Client: The target is the transcriptional repressor SmtB from Methanobacteriaceae: MDNQKDIFNVGEDVCSINLVHEKSVKNAKKALLTEDVYTDLSDTFRIFGNPTRLKIMSLLAVEDLCVCDISEALSMSQSAVSHQLRTLRGQNLVKFKKEGKQARYSLSDRHVVEILKIGIEHVLE

The starting minibinder is: SPADEADVALFETFLDVYDEAIAAGGLTPETERKFEILLAEFSRRMPPDDDLFRQFRVMYAELRAQ

Predicted starting complex, target first:
């Protein structure tokens, strides 16, 4: 009968109701970042979560465009486009550059492009 | 360039005043005064066919039409 005690007393081999796997939890917690990172990431995804802004970013993934071009492509007023672009720029998702008379928008970096593409790929699967 | 960056800063100042007017439900005497000051500054810095100056005029005209 001593073998039944050994079978039931194998330490953390057996998962039971309410038994926390402490080693797995400790290892998983090492992946946690600071609260500020999660706040910033959450704010970024909140700005992505708008169909109009996603359309604007999709256009800018292909071409650097001025407000007039975006307005024409989306059949939106220039005021509405400018307001959306200001929101995107405030979250560092687009950048704005003036060269002489021309003012053109682009996606801020390749990470923004990749987030947009991966999201679209997921939805279209 | 520093000049191009100054033009962008001017336009961002305009967008701040634009948001102020929208929050107030349209033009107020105060925001209209600020837009007239901005109009003079845009006219001083940029030719009429500059993208930022054109954009300012379009958006200001839309706001005045409300």
């Amino acid at each position: 009968m001593d073998n039944q005690k050994d079978i039931f007393n194998v330490g953390e081999d057996v998962c039971s109701i309410n038994l926390v796997h402490e080693k797995s939890v400790k290892n998983a917690k090492k992946a946690l970042l600071t609260e500020d990172v999660y706040t910033d990431l959450s704010d970024t995804f909140r700005i992505f979560g708008n169909p109009t802004r996603l359309k604007i970013m999709s256009l800018l993934a292909v071409e650097d465009l001025c407000v007039c071009d975006i307005s024409e492509a989306l059949s939106m007023s220039q005021s509405a486009v400018s307001h959306q672009l200001r929101t995107l720029r405030g979250q560092n998702l687009v950048k704005f550059k003036k060269e002489g008379k021309q003012a053109r928008y682009s996606l801020s970096d390749r990470h923004v492009v990749e987030i947009l593409k991966i999201g679209i790929e997921h939805v279209l699967e | 360039s520093p000049a191009d960056e100054a033009d962008v800063a001017l336009f961002e100042t305009f967008l701040d005043v634009y948001d102020e007017a929208i929050a107030a439900g349209g033009l107020t005497p105060e925001t209209e005064r600020k837009f007239e000051i901005l109009l003079a500054e845009f006219s001083r810095r940029m030719p009429p066919d500059d993208d930022l100056f054109r954009q300012f005029r379009v958006m200001y005209a839309e706001l005045r039409a409300q």

Consultant: Every structure and outcome here is a computed prediction, unconfirmed by experiment.

Client: Binder D4, in helix 1, rests against target K98. My claim is that D4Y binds better than the start. Agree or disagree?

Consultant: Disagree; predicted binding is about equal. The tyrosine also reaches target E99 and G100, hydrogen bonding to the G100 backbone, but apparently gains little by it.

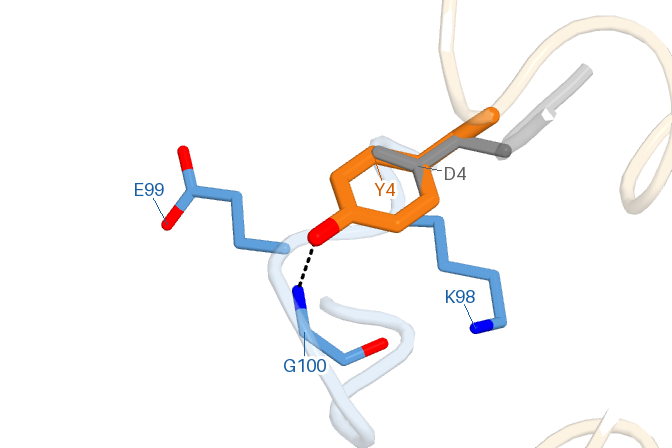
D4Y near K98, E99 and G100, with the old side chain gray, the new one orange and target residues blue. The close-ups each come from a single predicted structure, whose polar contacts are dashed; the text follows the consensus of the predictions, so the two can differ.

Client: Evaluate D4K/D7E/E12D. In helix 1, D4 touches target K98, while D7 and E12 form salt bridges with target K98 and R89.

Consultant: A worse binder in the prediction, with no reliable placement. Lysine may repel K98, and resizing the acids may misalign their bridges, but these effects can't be separated.

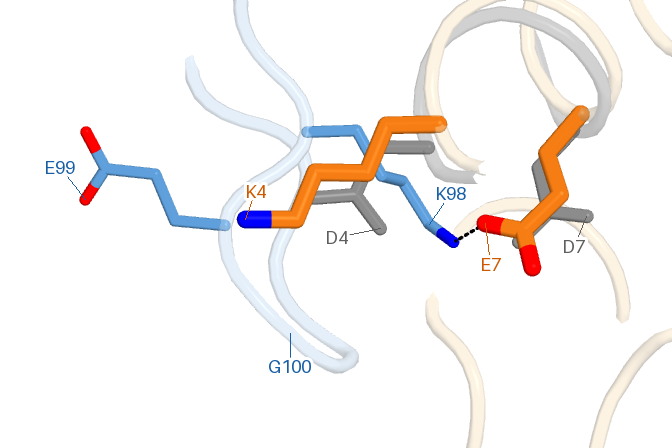
D4K and D7E with target K98, E99 and G100.

Client: Binder D50, in the loop before helix 3, forms a salt bridge with target K98. Does D50V help?

Consultant: No, predicted binding weakens and the pose becomes uncertain. Valine cannot pair with lysine, and its branched shape may also strain the loop.

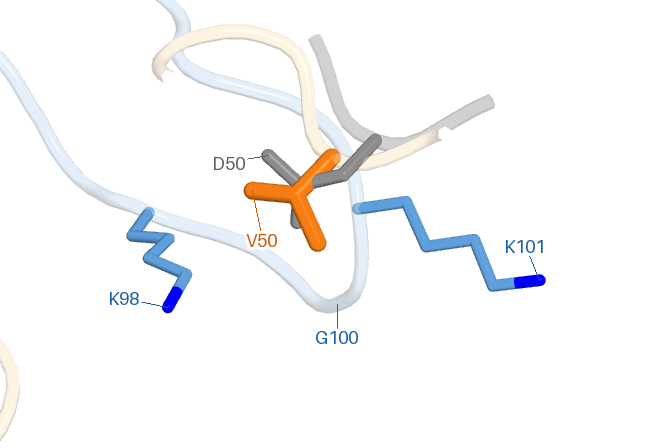
D50V with target K98, G100 and K101.

Client: Binder E12 pairs with target R89, L15 touches R86 and hydrogen bonds to it through backbone, and L52 in helix 3 lies against F96, K98 and A103. Would you agree that E12D/L15F/L52E beats the running best?

Consultant: No, it is predicted to bind worse, without a dependable pose. Putting a charge against nonpolar F96 and A103 could be costly, though either other substitution may contribute.

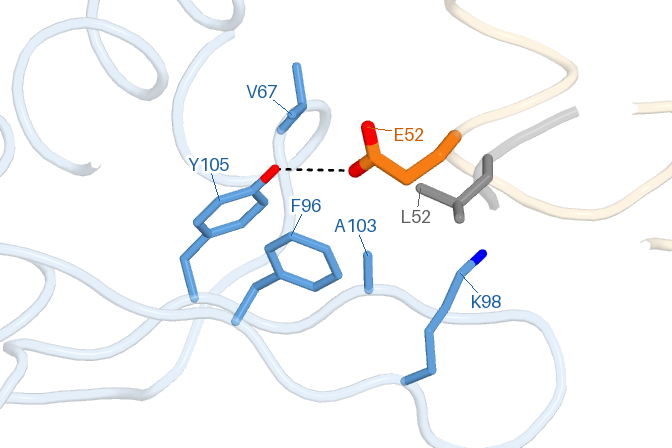
L52E with target V67, F96, K98, A103 and Y105.

Client: How do you rate L15F/D16L/D19N? All three helix 1 residues meet target R86, the aspartates through salt bridges.

Consultant: Far worse in predicted binding, and its position is unresolved. Losing the negative charges around R86 is a plausible cause, although the bulkier F15 could also interfere.

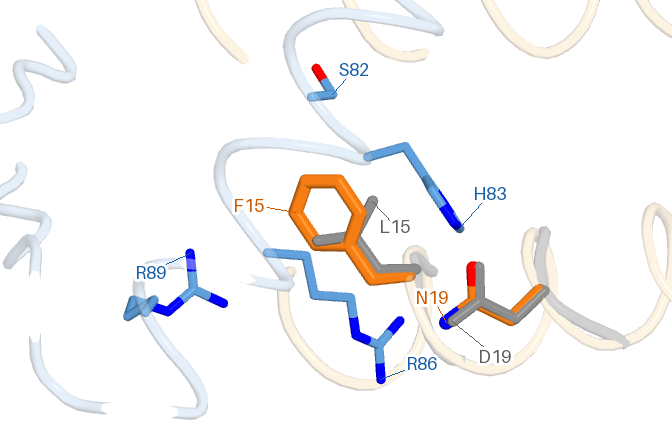
L15F and D19N laid onto the earlier design's pose, with target S82, H83, R86 and R89.

Client: Does D50T/V58N/E62L improve things? D50 pairs with target K98; in helix 3, V58 touches target Q78 and E62 hydrogen bonds to S79.

Consultant: No, modelled binding drops and no clear arrangement emerges. Threonine lacks the charge for K98 and leucine's side chain cannot hydrogen bond to S79, but no single substitution can be blamed.

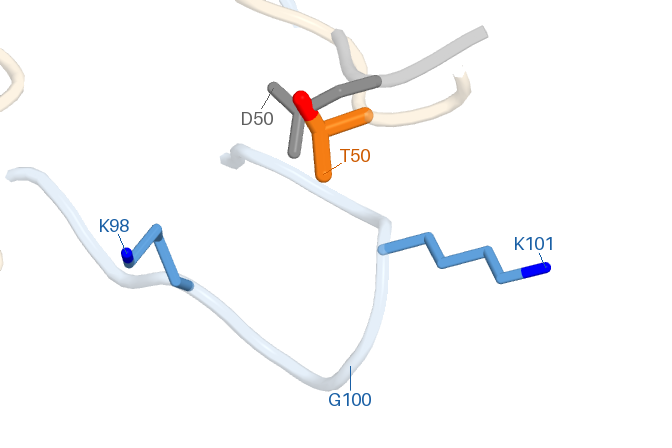
D50T with target K98, G100 and K101.

Client: Back to binder D4, beside target K98. Suppose I claim that D4N binds better.

Consultant: I disagree; the prediction is about level. Asparagine keeps the contact and hydrogen bonds to the K98 backbone. Taken with D4Y, this suggests position 4 needs no negative charge.

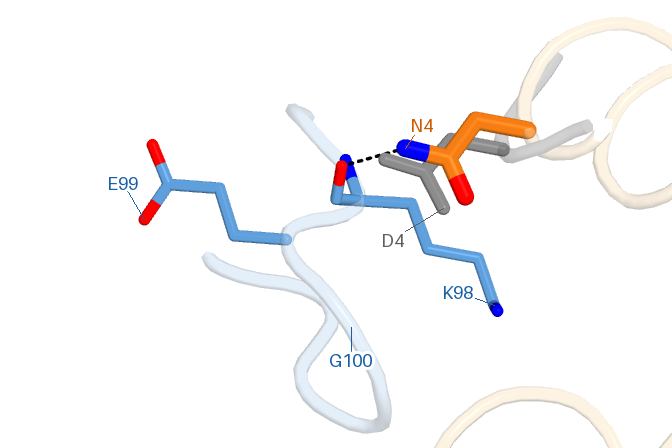
D4N with target K98, E99 and G100.

Client: Binder V8, in helix 1, sits against target F96 and K98. Is V8E better, worse or equivalent?

Consultant: Better, by prediction, so it becomes the running best. Glutamate keeps those contacts, reaches K97 and hydrogen bonds to the K98 backbone. Its length probably lets it lie along this target strand while offering a polar tip that valine lacks.

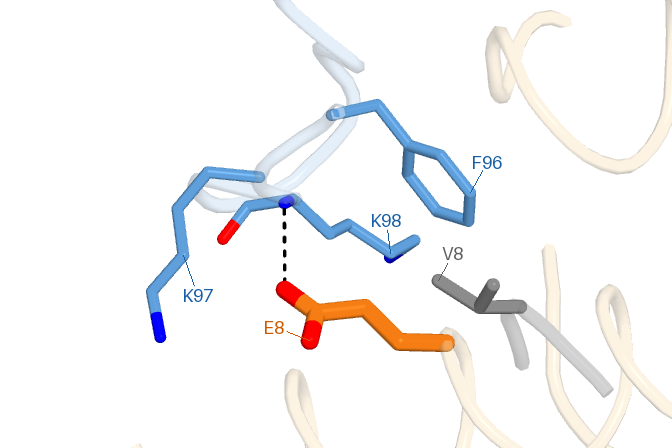
V8E with target F96, K97 and K98.

Client: With E8 in place, binder Y18 in helix 1 hydrogen bonds to target H83 and leans on H83 and R86. Does Y18D strengthen binding?

Consultant: No, it is expected to weaken it. Aspartate gains a salt bridge with R86 but loses H83, and binder E8 slips off target K97. The bridge apparently cannot replace the ring's broad surface.

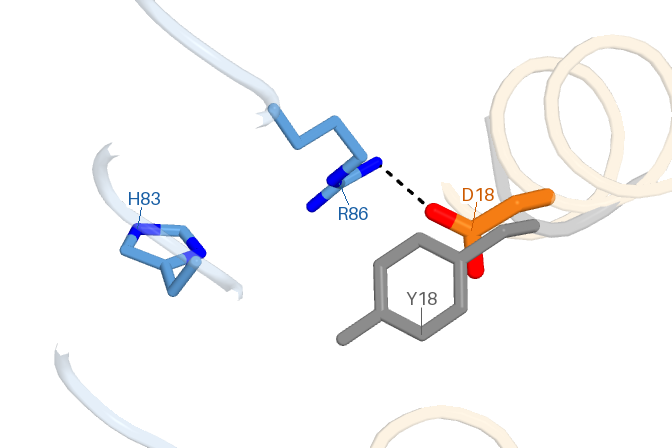
Y18D with target H83 and R86.

Client: Binder D51 begins helix 3. It touches target K101, Q102 and A103, with a backbone-to-backbone hydrogen bond to K101 and another bond to the A103 backbone. I propose that D51E binds better. Agreed?

Consultant: No, predicted binding is far worse, with no trustworthy pose. The charge is unchanged, so the extra methylene probably spoils a close fit against the target backbone.

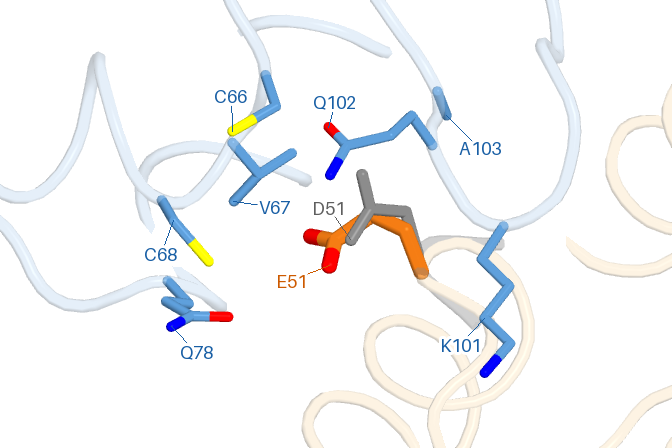
D51E with target C66, V67, C68, Q78, K101, Q102 and A103.

Client: Evaluate D19Y/D50E/D51Y. Binder D19 and D50 pair with target R86 and K98, and D51 grips the stretch from K101 to A103.

Consultant: A far worse binder in the model, which cannot place it securely. Tyrosine may be too large at 51, consistent with D51E, but the other substitutions also remove or shift salt bridges.

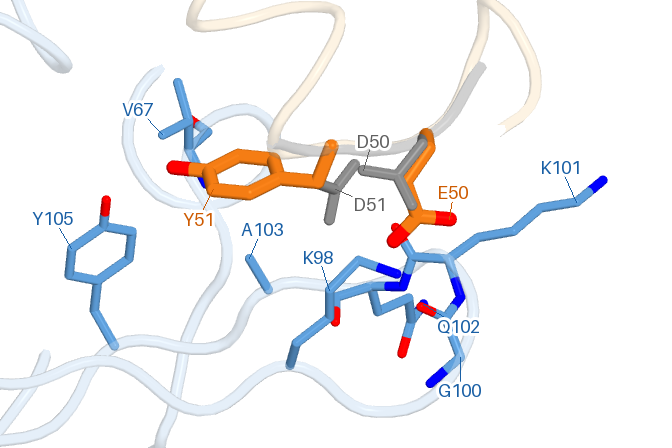
D51Y and D50E laid onto the earlier design's pose, with target V67, K98, G100, K101, Q102, A103 and Y105.

Client: Binder E5, in helix 1, only grazes target K97. Does E5M make it stick better?

Consultant: No, predicted binding falls sharply and the pose is in doubt. So slight a contact doesn't explain this, though longer-range attraction to the target's lysines might matter.

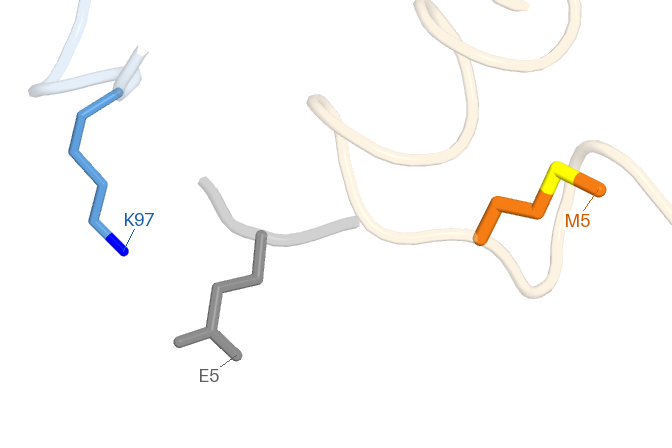
E5M laid onto the earlier design's pose, with target K97.

Client: Binder D50 pairs with target K98, D51 holds K101 through A103, and V58 now touches S79. Agree or disagree: D50N/D51R/V58H beats the running best?

Consultant: Disagree; it is predicted to bind far worse, with no settled orientation. It removes acids and adds a long, positive side chain near the target's lysines. That looks unfavorable, though H58 may share responsibility.

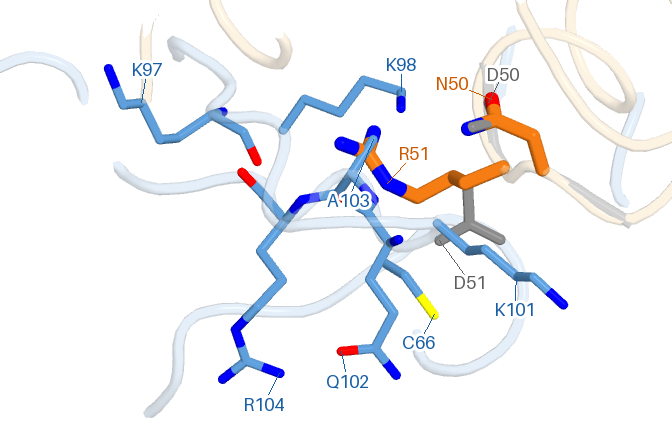
D51R and D50N laid onto the earlier design's pose, with target C66, K97, K98, K101, Q102, A103 and R104.

Client: Binder F11, in helix 1, lies against target F96. What is your assessment of F11H?

Consultant: A far better predicted binder, and the new running best. Histidine still touches F96. Binder E12 and D16 gain salt bridges with target R86, and D4 reaches E99, while E8 leaves K97, E12 leaves F96 and Y18 leaves R86. The smaller, more polar ring may let helix 1 settle more favorably.

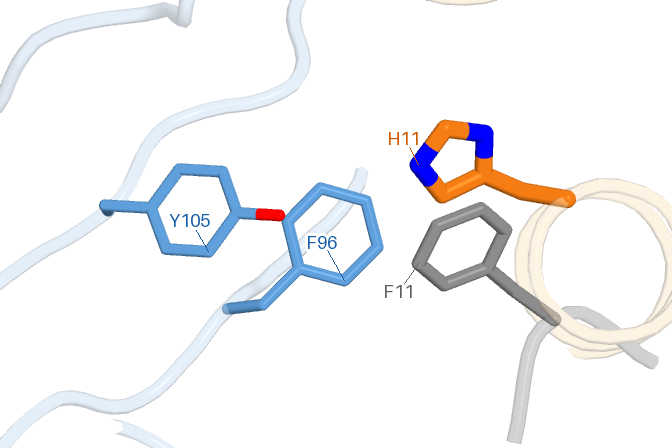
F11H with target F96 and Y105.

Client: Does Y18F/S43R/R57L help? Binder Y18 now rests on target S79, while S43 in helix 2 and R57 in helix 3 make no lasting target contact.

Consultant: Yes, predicted binding improves, and all three carry forward. F18 stays on S79, suggesting the hydroxyl is dispensable, and R43 and L57 remain off the interface. The contacts don't explain the gain or show which substitution provides it.

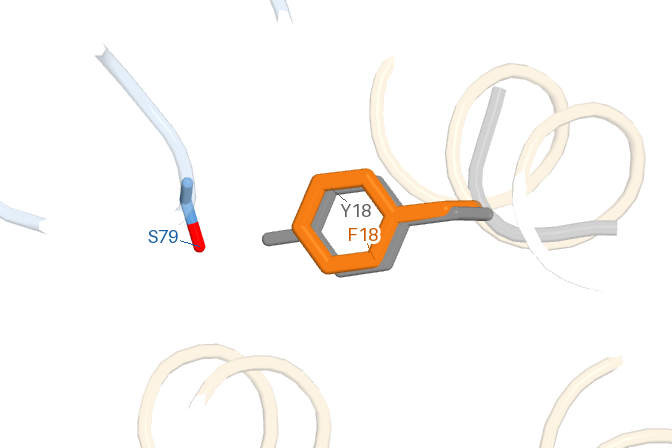
Y18F with target S79.

Client: Binder A61, in helix 3, has no consistent contact with the target. My claim is that A61R binds better.

Consultant: I disagree; computed binding is about equal, so A61 stays. Arginine finds no steady partner either, which probably explains the tie.

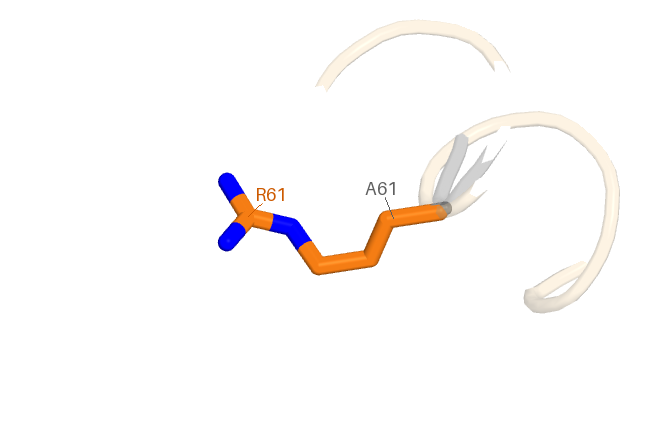
A61R, with no target residue close enough to be drawn.

Client: Which design is best overall?

Consultant: The one carrying V8E/F11H/Y18F/S43R/R57L, which has a confidently modelled interface and is predicted to bind far better than the start. Its sequence is: SPADEADEALHETFLDVFDEAIAAGGLTPETERKFEILLAEFRRRMPPDDDLFRQFLVMYAELRAQ

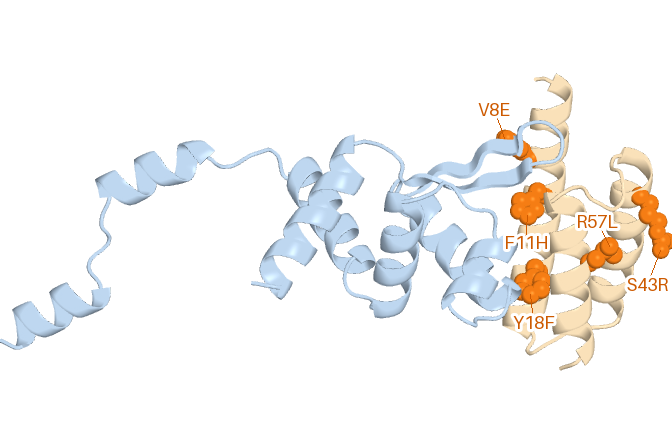
The final complex, with the target pale blue, the binder pale orange and side chains that differ from the start as orange spheres.

Client: What does this target want from a binder?

Consultant: The predictions favor acids facing its basic residues: binder D7 and D50 at K98, D49 at K101, E12 at R86 and R89, and D16 and D19 at R86. Position 51 appears to need a short aspartate fitted against the backbone of target K101 to A103.

Around target F96, they favor glutamate at 8 and histidine at 11, alongside nonpolar L52. Position 18 does better with an aromatic ring than with aspartate. L15 on target R86, and Q55, V58, M59 and E62 around target V67, Q78, S79 and S82, complete the interface, though none was changed alone.

Position 4 tolerates tyrosine or asparagine, and 61 tolerates arginine. The predictions argue against enlarging D51, replacing D50 or E5 with nonpolar residues, or stripping the acids around target R86.